# Reading a minibinder interface, side chain by side chain

Our target was a DUF6795 domain-containing protein from Pseudoalteromonas, possibly just one domain of it: MFGMFKKQQVDLCSKVQGQLFISGHPAKGIRVHRILTYSGEQEFSDSTVTDSEGCFSLPKYSILSRKPNKPFFESFTHQYIYAEFEGNKSLIWFAKHRGKDELDSFAKKLGNIIGDLTDPEVQFEFNSGVSKVKYFANSRCRWDADFDIVEVFED

And here is the starting minibinder, 87 residues long: MKYYGYIEYTPDGDFIDVVAVKDGDKIHFLVDVRNPEGEEKIYFFKVKVNGDPLEQAKKQIDKIETSEIIKEADKELAKRLIEIVSQ

Computed backbone of the complex, before any changes:
Amino acid sequence: MFGMFKKQQVDLCSKVQGQLFISGHPAKGIRVHRILTYSGEQEFSDSTVTDSEGCFSLPKYSILSRKPNKPFFESFTHQYIYAEFEGNKSLIWFAKHRGKDELDSFAKKLGNIIGDLTDPEVQFEFNSGVSKVKYFANSRCRWDADFDIVEVFED
Amino acid sequence: MKYYGYIEYTPDGDFIDVVAVKDGDKIHFLVDVRNPEGEEKIYFFKVKVNGDPLEQAKKQIDKIETSEIIKEADKELAKRLIEIVSQ
């Protein structure tokens, strides 16, 4: 029971670093939103705007919470990142992050976001670093490695 | 933007977590289903609001119901997906 009332750091989302394109051209001036929902209870959000090269970043998002101390409480974060494009939300990242601590596999993907807003969304899997455990995300972005597409969604 | 969430443990001990984001004419779903043995599968799908979203949701439920991971979650999951789509 030690630490039951102590606040713990909860890492909701790793730093996001990315570059966006529209039909192969840098996507300048695009607002990118991040919506983080912690264990279905609390929502957090921030946003940024792409520069002249289509680049953007969002900081690592962490909170202090006593909720991880509760018996049978599951820490997880739904991560939803989208760009405002042509009056719609264009999906950059949609995934479920399990646990309260930053995962290297998620940080690696989120730190290397590269995508074209005109490309279709895909569901893909990537390695957790643990044998036979895979993670999944949905995105219009593409990665050079550890990026196994399992479904392509038509617009 | 409308963001909806639903979390349930079924009587059989299955864990169901549904997140939906409504964006204009589309609803994006993430459905995470875990059985008592710890087997887990995540489903991503979209339904078009104007393209019979109930039928689209039912097709995705059928995929989940035939999954070896979840045997008894079908009715409750279908109800929750329909409720989300109907909002």

The site lay mostly along the target's strands. It offered the rings of His78, Tyr80, Phe94 and Phe136, positive charges at Lys89, Lys96 and Arg98, and negative ones at Glu121 and Asp155.

Keep in mind that nothing was measured: the structures were predicted, and each outcome came from scoring their interfaces. We will compare each candidate with the template, meaning the best design up to that point. Replacements always refer to the binder.

## 1. D32K

We begin with a charge reversal. Binder Asp32 had formed salt bridges with target Lys96 and Arg98. With D32K, predicted affinity fell sharply, and the binder could not be placed reliably. The likely reason was repulsion, since a positive side chain had taken the place of an acid facing a positive patch.

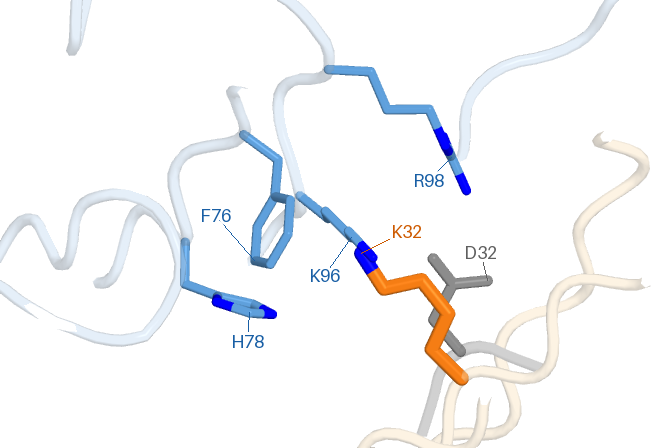
D32K laid onto the earlier pose near target Lys96 and Arg98, with the old side chain gray, the new one orange and target residues blue. Throughout, dashed lines are the polar contacts of just the one model drawn; the discussion ignores those that don't recur across predictions.

## 2. I42L/K48R

Binder Ile42 had grazed target Lys96 and Gln123, while Lys48 had no lasting partner. This candidate was level with the template by the score and was set aside. Leu42 reached target Phe136, Arg48 stayed unengaged, and binder Leu30 lost contact with target His78 and Ala95. Small gains and losses may have cancelled.

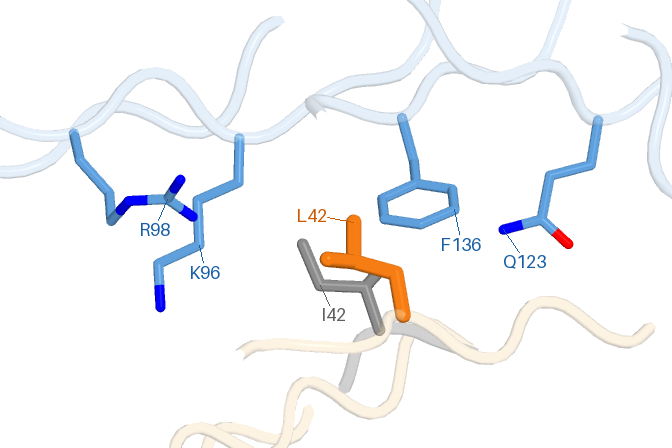
I42L with target Lys96, Gln123 and Phe136.

## 3. L30N

Now consider binder Leu30, which rested against target His78, Phe94 and Ala95. When it became asparagine, predicted affinity fell, and no dependable pose emerged. The two side chains are similar in size, so polarity was the probable problem: burying an amide is costly without hydrogen-bond partners.

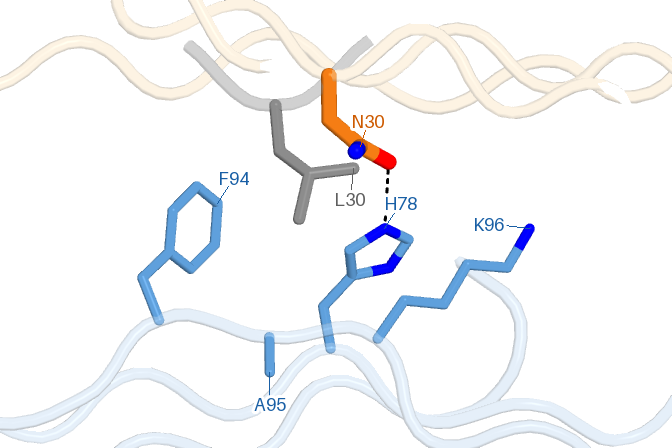
L30N beside target His78, Phe94 and Ala95.

## 4. I7S/L30Y

Here that same leucine became tyrosine, and binder Ile7, which touched target Phe76, became serine. The candidate was inferior by the score, with its placement uncertain. Tyrosine may have crowded the site, or serine may have surrendered useful hydrophobic contact; we cannot separate the two.

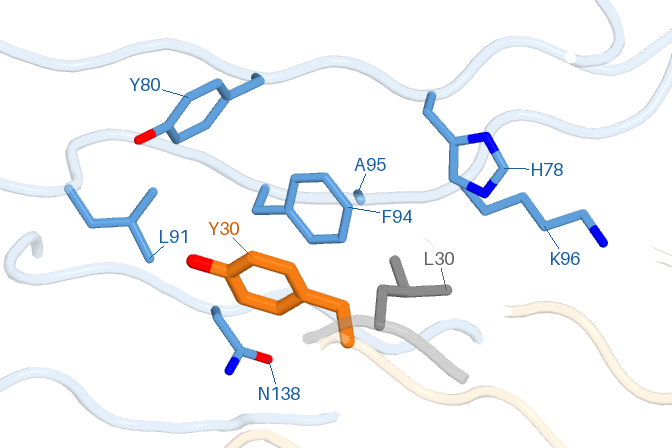
L30Y among target His78, Tyr80, Phe94 and Ala95.

## 5. Y9A

Binder Tyr9 had only brushed target Glu74. With alanine there, predicted affinity rose sharply, and this candidate became the template. Ala9 had no regular partner, but binder Met1 gained contact with target Tyr82, and binder Phe44 made a backbone hydrogen bond to target Gln123. Perhaps removing the ring let the binder settle differently, although the local contacts did not explain so large a change.

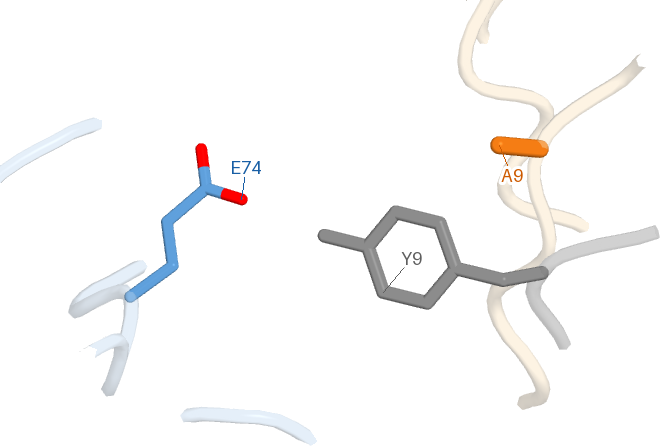
Y9A with target Glu74.

## 6. K41R

Binder Lys41 had paired with target Glu125 and leaned on target Phe136. Arginine left predicted affinity essentially unchanged, so the template kept lysine. Arg41 retained the contact with the ring but not the salt bridge, which suggests that this charge pair contributed little.

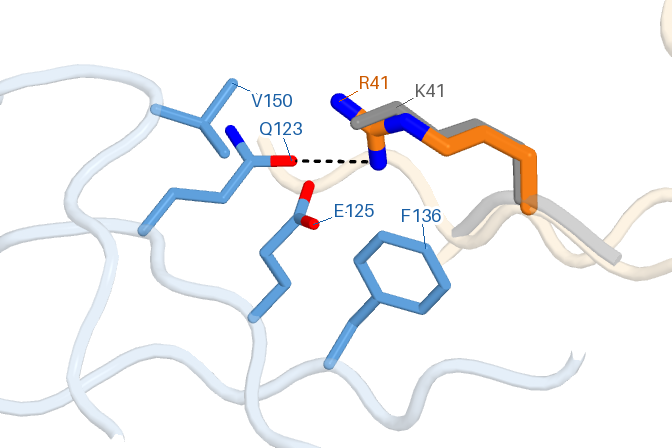
K41R near target Glu125 and Phe136.

## 7. Y3I/L30M

Binder Tyr3 had touched target Thr37 and hydrogen-bonded to target His78, while Leu30 still sat against the target's His78, Phe94 and Ala95. The candidate was superior by the score, and both replacements were carried forward.

Ile3 now met target Ile35, and Met30 kept leucine's partners while extending to target Lys96. Binder Val19 gained target Phe94, though binder Ile7 lost target Phe76. Methionine's flexible, nonpolar chain plausibly suited this surface, but either replacement could have supplied the benefit.

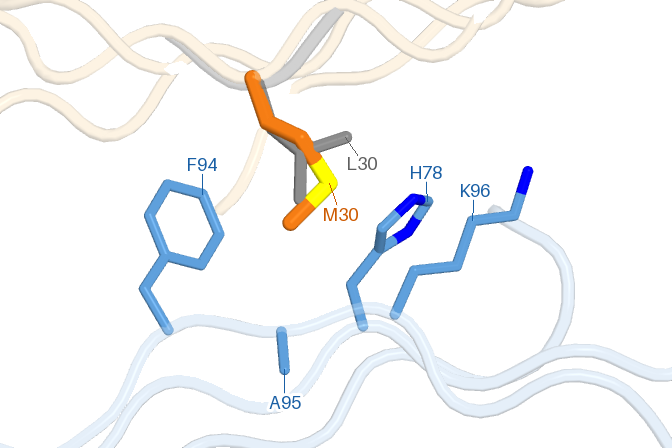
L30M against target His78, Phe94, Ala95 and Lys96.

## 8. D17T/M30E

Binder Asp17 had a hydrogen bond to target His78 and a salt bridge to target Lys96, and Met30 covered the patch around target Phe94. Predicted affinity fell steeply, leaving no trustworthy pose. Removing a well-paired charge and introducing another at a largely nonpolar contact could both have hurt.

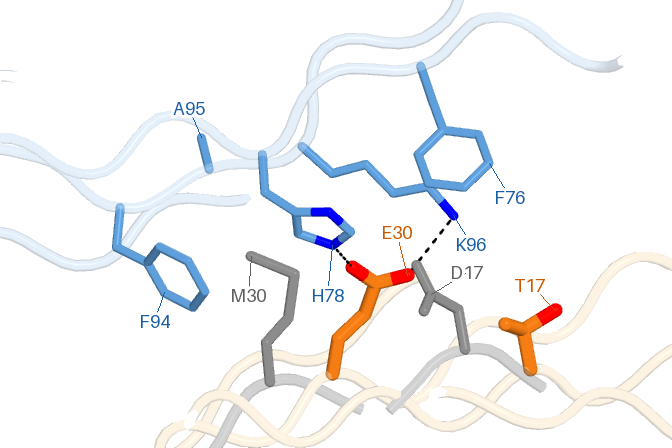
D17T/M30E with target His78, Phe94 and Lys96.

## 9. I3N/F44I/K46H

Binder Ile3 had touched target Ile35. Phe44 had spread across the target's Phe94, Gln123, Phe136, Ala137 and Asn138, and Lys46 had bridged its Glu121 and Asp155. This candidate was far inferior by the score.

Asn3 moved to target Gly40. Ile44 lost target Gln123 and Phe136, though it gained a backbone hydrogen bond to Asn138. His46 hydrogen-bonded to target Glu121 and touched Phe153, but the lysine's salt bridges were gone. The new contacts apparently could not make up for the lost packing and charge pairing.

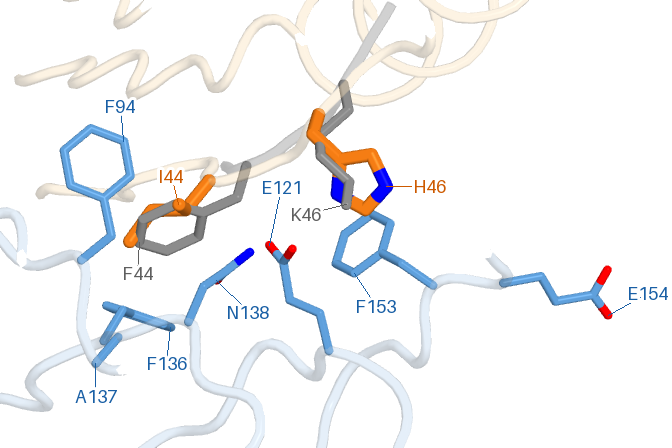
F44I/K46H among target Phe94, Glu121, Asn138 and Phe153.

## 10. K41Y/I42W

Binder Lys41 and Ile42 had both lain against target Phe136, with the lysine also paired to target Glu125. With aromatics at both positions, predicted affinity fell a long way.

Both kept touching Phe136, and Trp42 also reached target Phe94, Ala95 and Lys96. Meanwhile, binder Val21 and Met30 lost some packing, and the backbone hydrogen bond to target Gln123 passed from Phe44 to Trp42. Notice that a bulky residue can collect contacts while possibly displacing its neighbours.

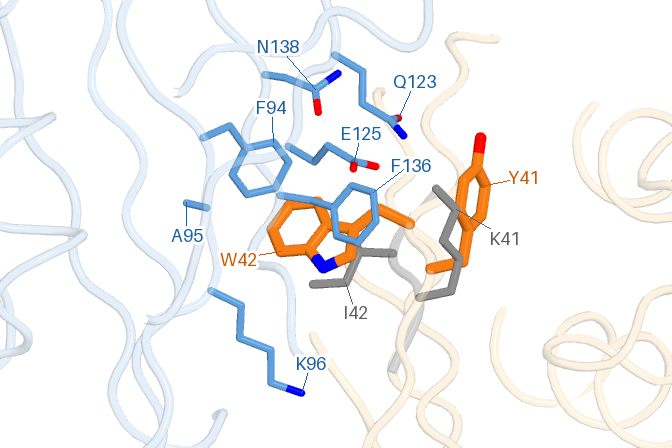
K41Y/I42W with target Phe94, Lys96, Glu125 and Phe136.

## 11. H28V/D32W/E40W

Binder His28 had skimmed target Tyr80, Phe94 and Glu121. The binder's Asp32 and Glu40 had both paired with target Arg98, and Asp32 also with Lys96. The candidate was much inferior by the score and had no convincing pose. Exchanging acids for large neutral rings probably spoiled the charge match, though Val28 may have contributed.

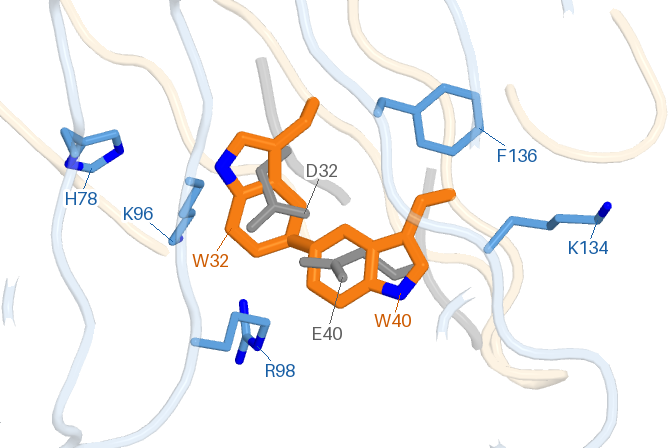
D32W/E40W near target Lys96 and Arg98.

## 12. I3L/M30F

We return to binder Ile3, beside target Ile35, and Met30, spanning target His78, Phe94, Ala95 and Lys96. With leucine and phenylalanine in their places, predicted affinity fell sharply. The pose shifted, Leu3 met target Thr37, and Phe30 retained only target Phe94. Both replacements were hydrophobic, so shape was the likelier difficulty.

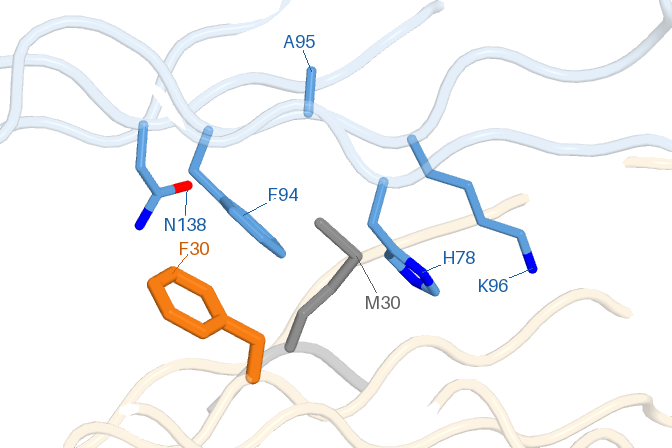
M30F beside target His78, Phe94, Ala95 and Lys96.

## 13. D32L/F44Y

Binder Asp32 had engaged target Lys96 and Arg98, while Phe44 occupied the surface around target Phe94 and Asn138. This pair was far inferior by the score, and its binding mode was unresolved. Leucine cannot form salt bridges, and tyrosine's hydroxyl may have added a separate penalty.

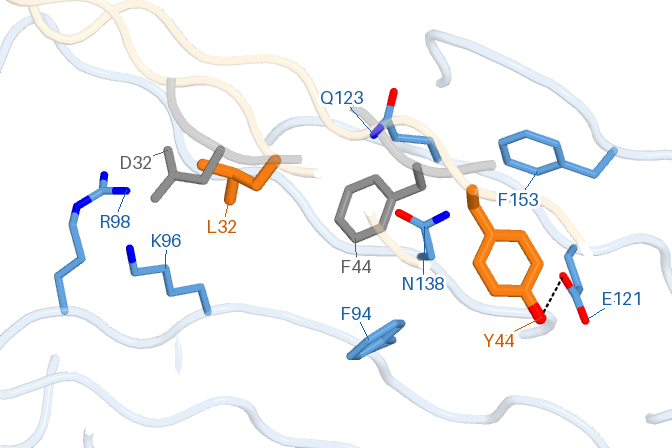
D32L/F44Y with target Phe94, Lys96, Arg98 and Asn138.

## 14. D25K/K41Q

Binder Asp25 had sat in a loop without a steady partner, and Lys41 had contacted target Glu125 and Phe136. Predicted affinity rose, and both replacements entered the template.

Lys25 hydrogen-bonded to target Asn88, while Gln41 kept Phe136 without the salt bridge. Binder Ile3 also gained target His78, and binder His28 hydrogen-bonded to target Glu121. These additions may explain the rise, and the Glu125 pairing again looked dispensable.

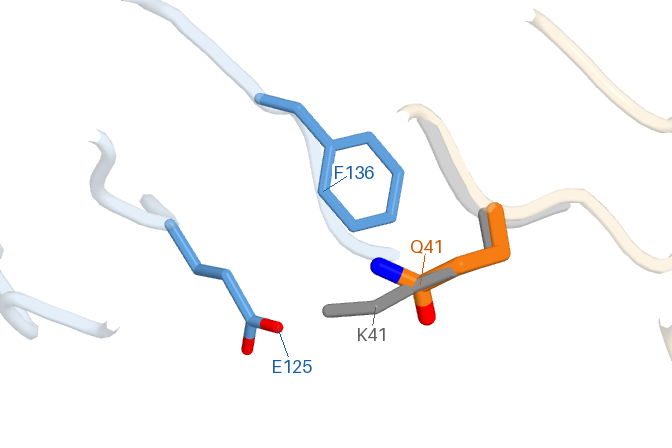
K41Q with target Glu125 and Phe136.

## 15. M1G/F44Y

Binder Met1 had nestled among target Ile35, Tyr80, Tyr82 and Lys89, and Phe44's broad footprint now included target Phe153. The candidate was greatly inferior by the score. Gly1 made only glancing contact. Tyr44 hydrogen-bonded to target Glu121 but left Gln123, Phe136 and Ala137. Lost packing at either position probably outweighed the new bond.

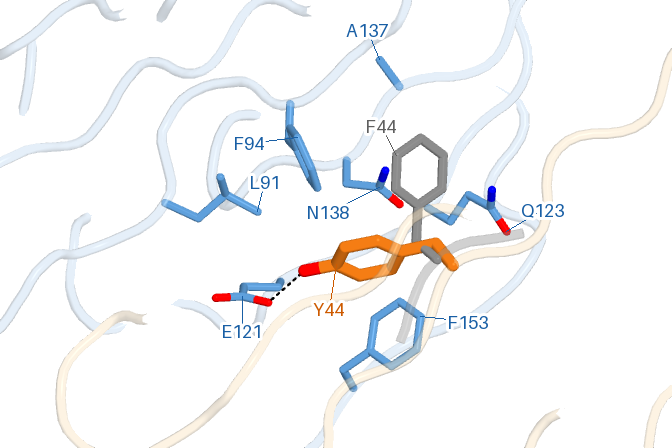
F44Y among target Phe94, Glu121, Asn138 and Phe153.

## 16. K2N/D17S/F44Q

Binder Lys2 had scarcely reached target Glu43, Asp17 had linked target His78 and Lys96, and Phe44 had its wide contact around target Phe94. Predicted affinity fell heavily.

Asn2 remained marginal, Ser17 offered target Lys96 a hydrogen bond in place of a salt bridge, and Gln44 held only target Phe94 and Asn138. The missing charge and missing ring were both plausible causes.

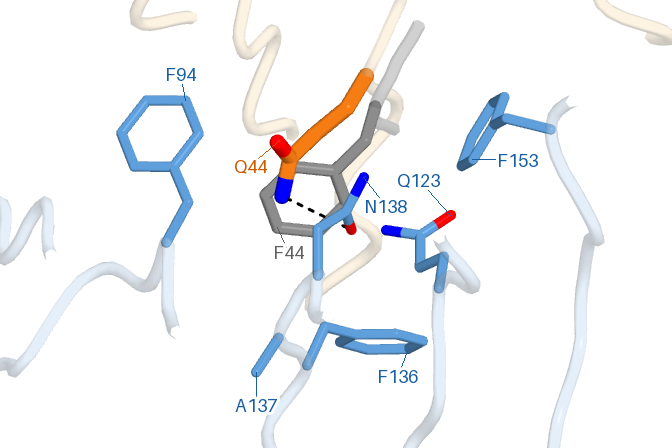
F44Q near target Phe94, Phe136 and Asn138.

## 17. G5S/G24E/Y43V

Binder Gly5 and Gly24 had no persistent target contacts, and Tyr43 had only grazed target Gln123. This candidate was superior by the score and became the template.

Glu24 formed a salt bridge with target Lys89, Ser5 lightly touched target Gly40 and His78, and Val43 stayed peripheral. Binder Ile7 regained target Phe76, while Met30 lost target His78. The new charge pair is an attractive explanation, but it was never tested alone.

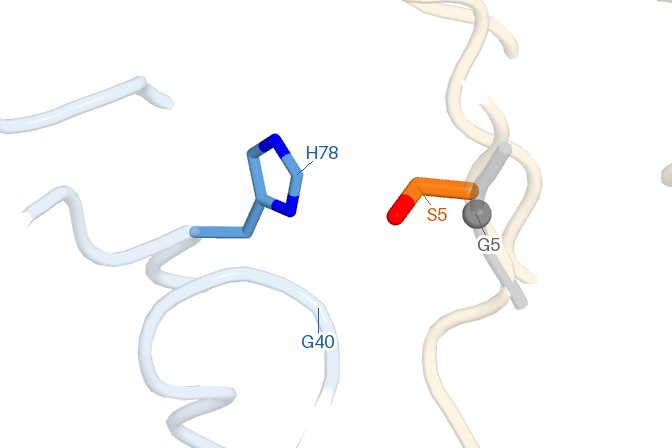
G5S with target Gly40 and His78.

## 18. I3E/S5P/D32I

Binder Ile3 had lain against target Ile35, Thr37, His78 and Tyr80. Ser5 had brushed the target's Gly40 and His78, and Asp32 had paired with its Lys96 and Arg98. Predicted affinity fell steeply.

Glu3 hydrogen-bonded to target His78 but left Ile35 and Tyr80, Pro5 had no stable partner, and Ile32 touched target Lys96 without charge pairing. The lost salt bridges fitted the earlier pattern at position 32, although proline could also have disturbed its strand.

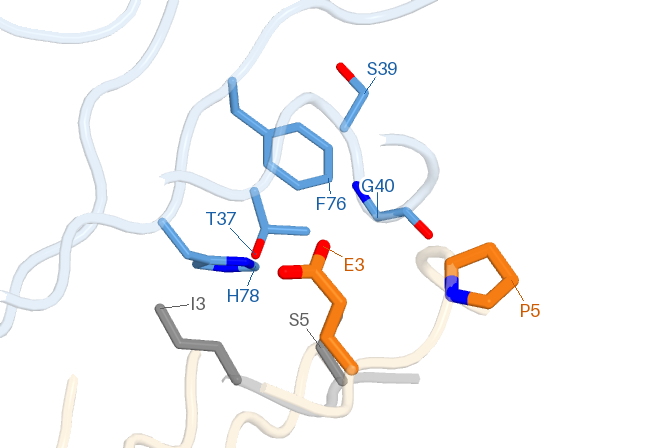
I3E/S5P near target Thr37, Gly40 and His78, with the old binder laid onto the new pose.

## What this target wants from a binder

The best design was candidate 17, far superior to the start by the score and with a confidently predicted interface. It carried Y3I/G5S/Y9A/G24E/D25K/L30M/K41Q/Y43V.

Here is its sequence: MKIYSYIEATPDGDFIDVVAVKDEKKIHFMVDVRNPEGEEQIVFFKVKVNGDPLEQAKKQIDKIETSEIIKEADKELAKRLIEIVSQ

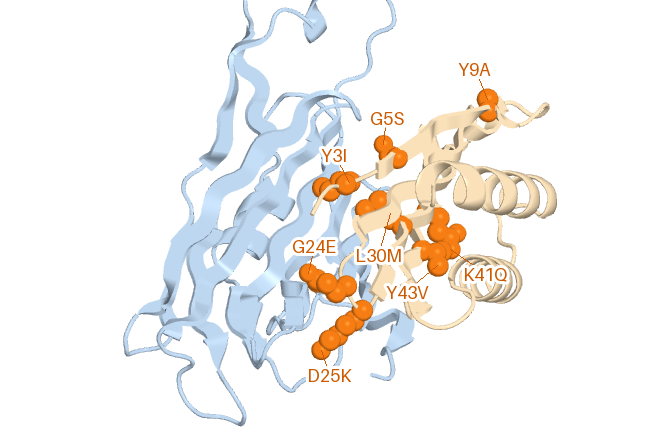
The final complex, with the target pale blue, the binder pale orange and side chains that differ from the start as orange spheres.

So what should we take away? The predictions favored a nonpolar centre, with binder Val19, Val21, Met30 and Phe44 gathered on target Phe94, and binder Met1 and Ile3 covering target Ile35 and Tyr80. Position 30 did best with methionine or leucine. Every candidate replacing Phe44 was far inferior, though each carried other replacements too.

Around that centre, the favored designs matched charges. Binder Asp17, Asp32 and Glu40 faced the target's Lys96 and Arg98 patch, binder Lys46 met target Glu121 and Asp155, and binder Glu24 met target Lys89. Of these, only Asp32 was tested alone. Binder position 9 favored alanine over tyrosine, while position 41 seemed not to need a charge.

Finally, the predictions argued against removing the acid at binder position 32, putting polar or aromatic residues at 30, or installing large rings at 41 and 42 together. They favored keeping the central packing intact while adjusting its edges.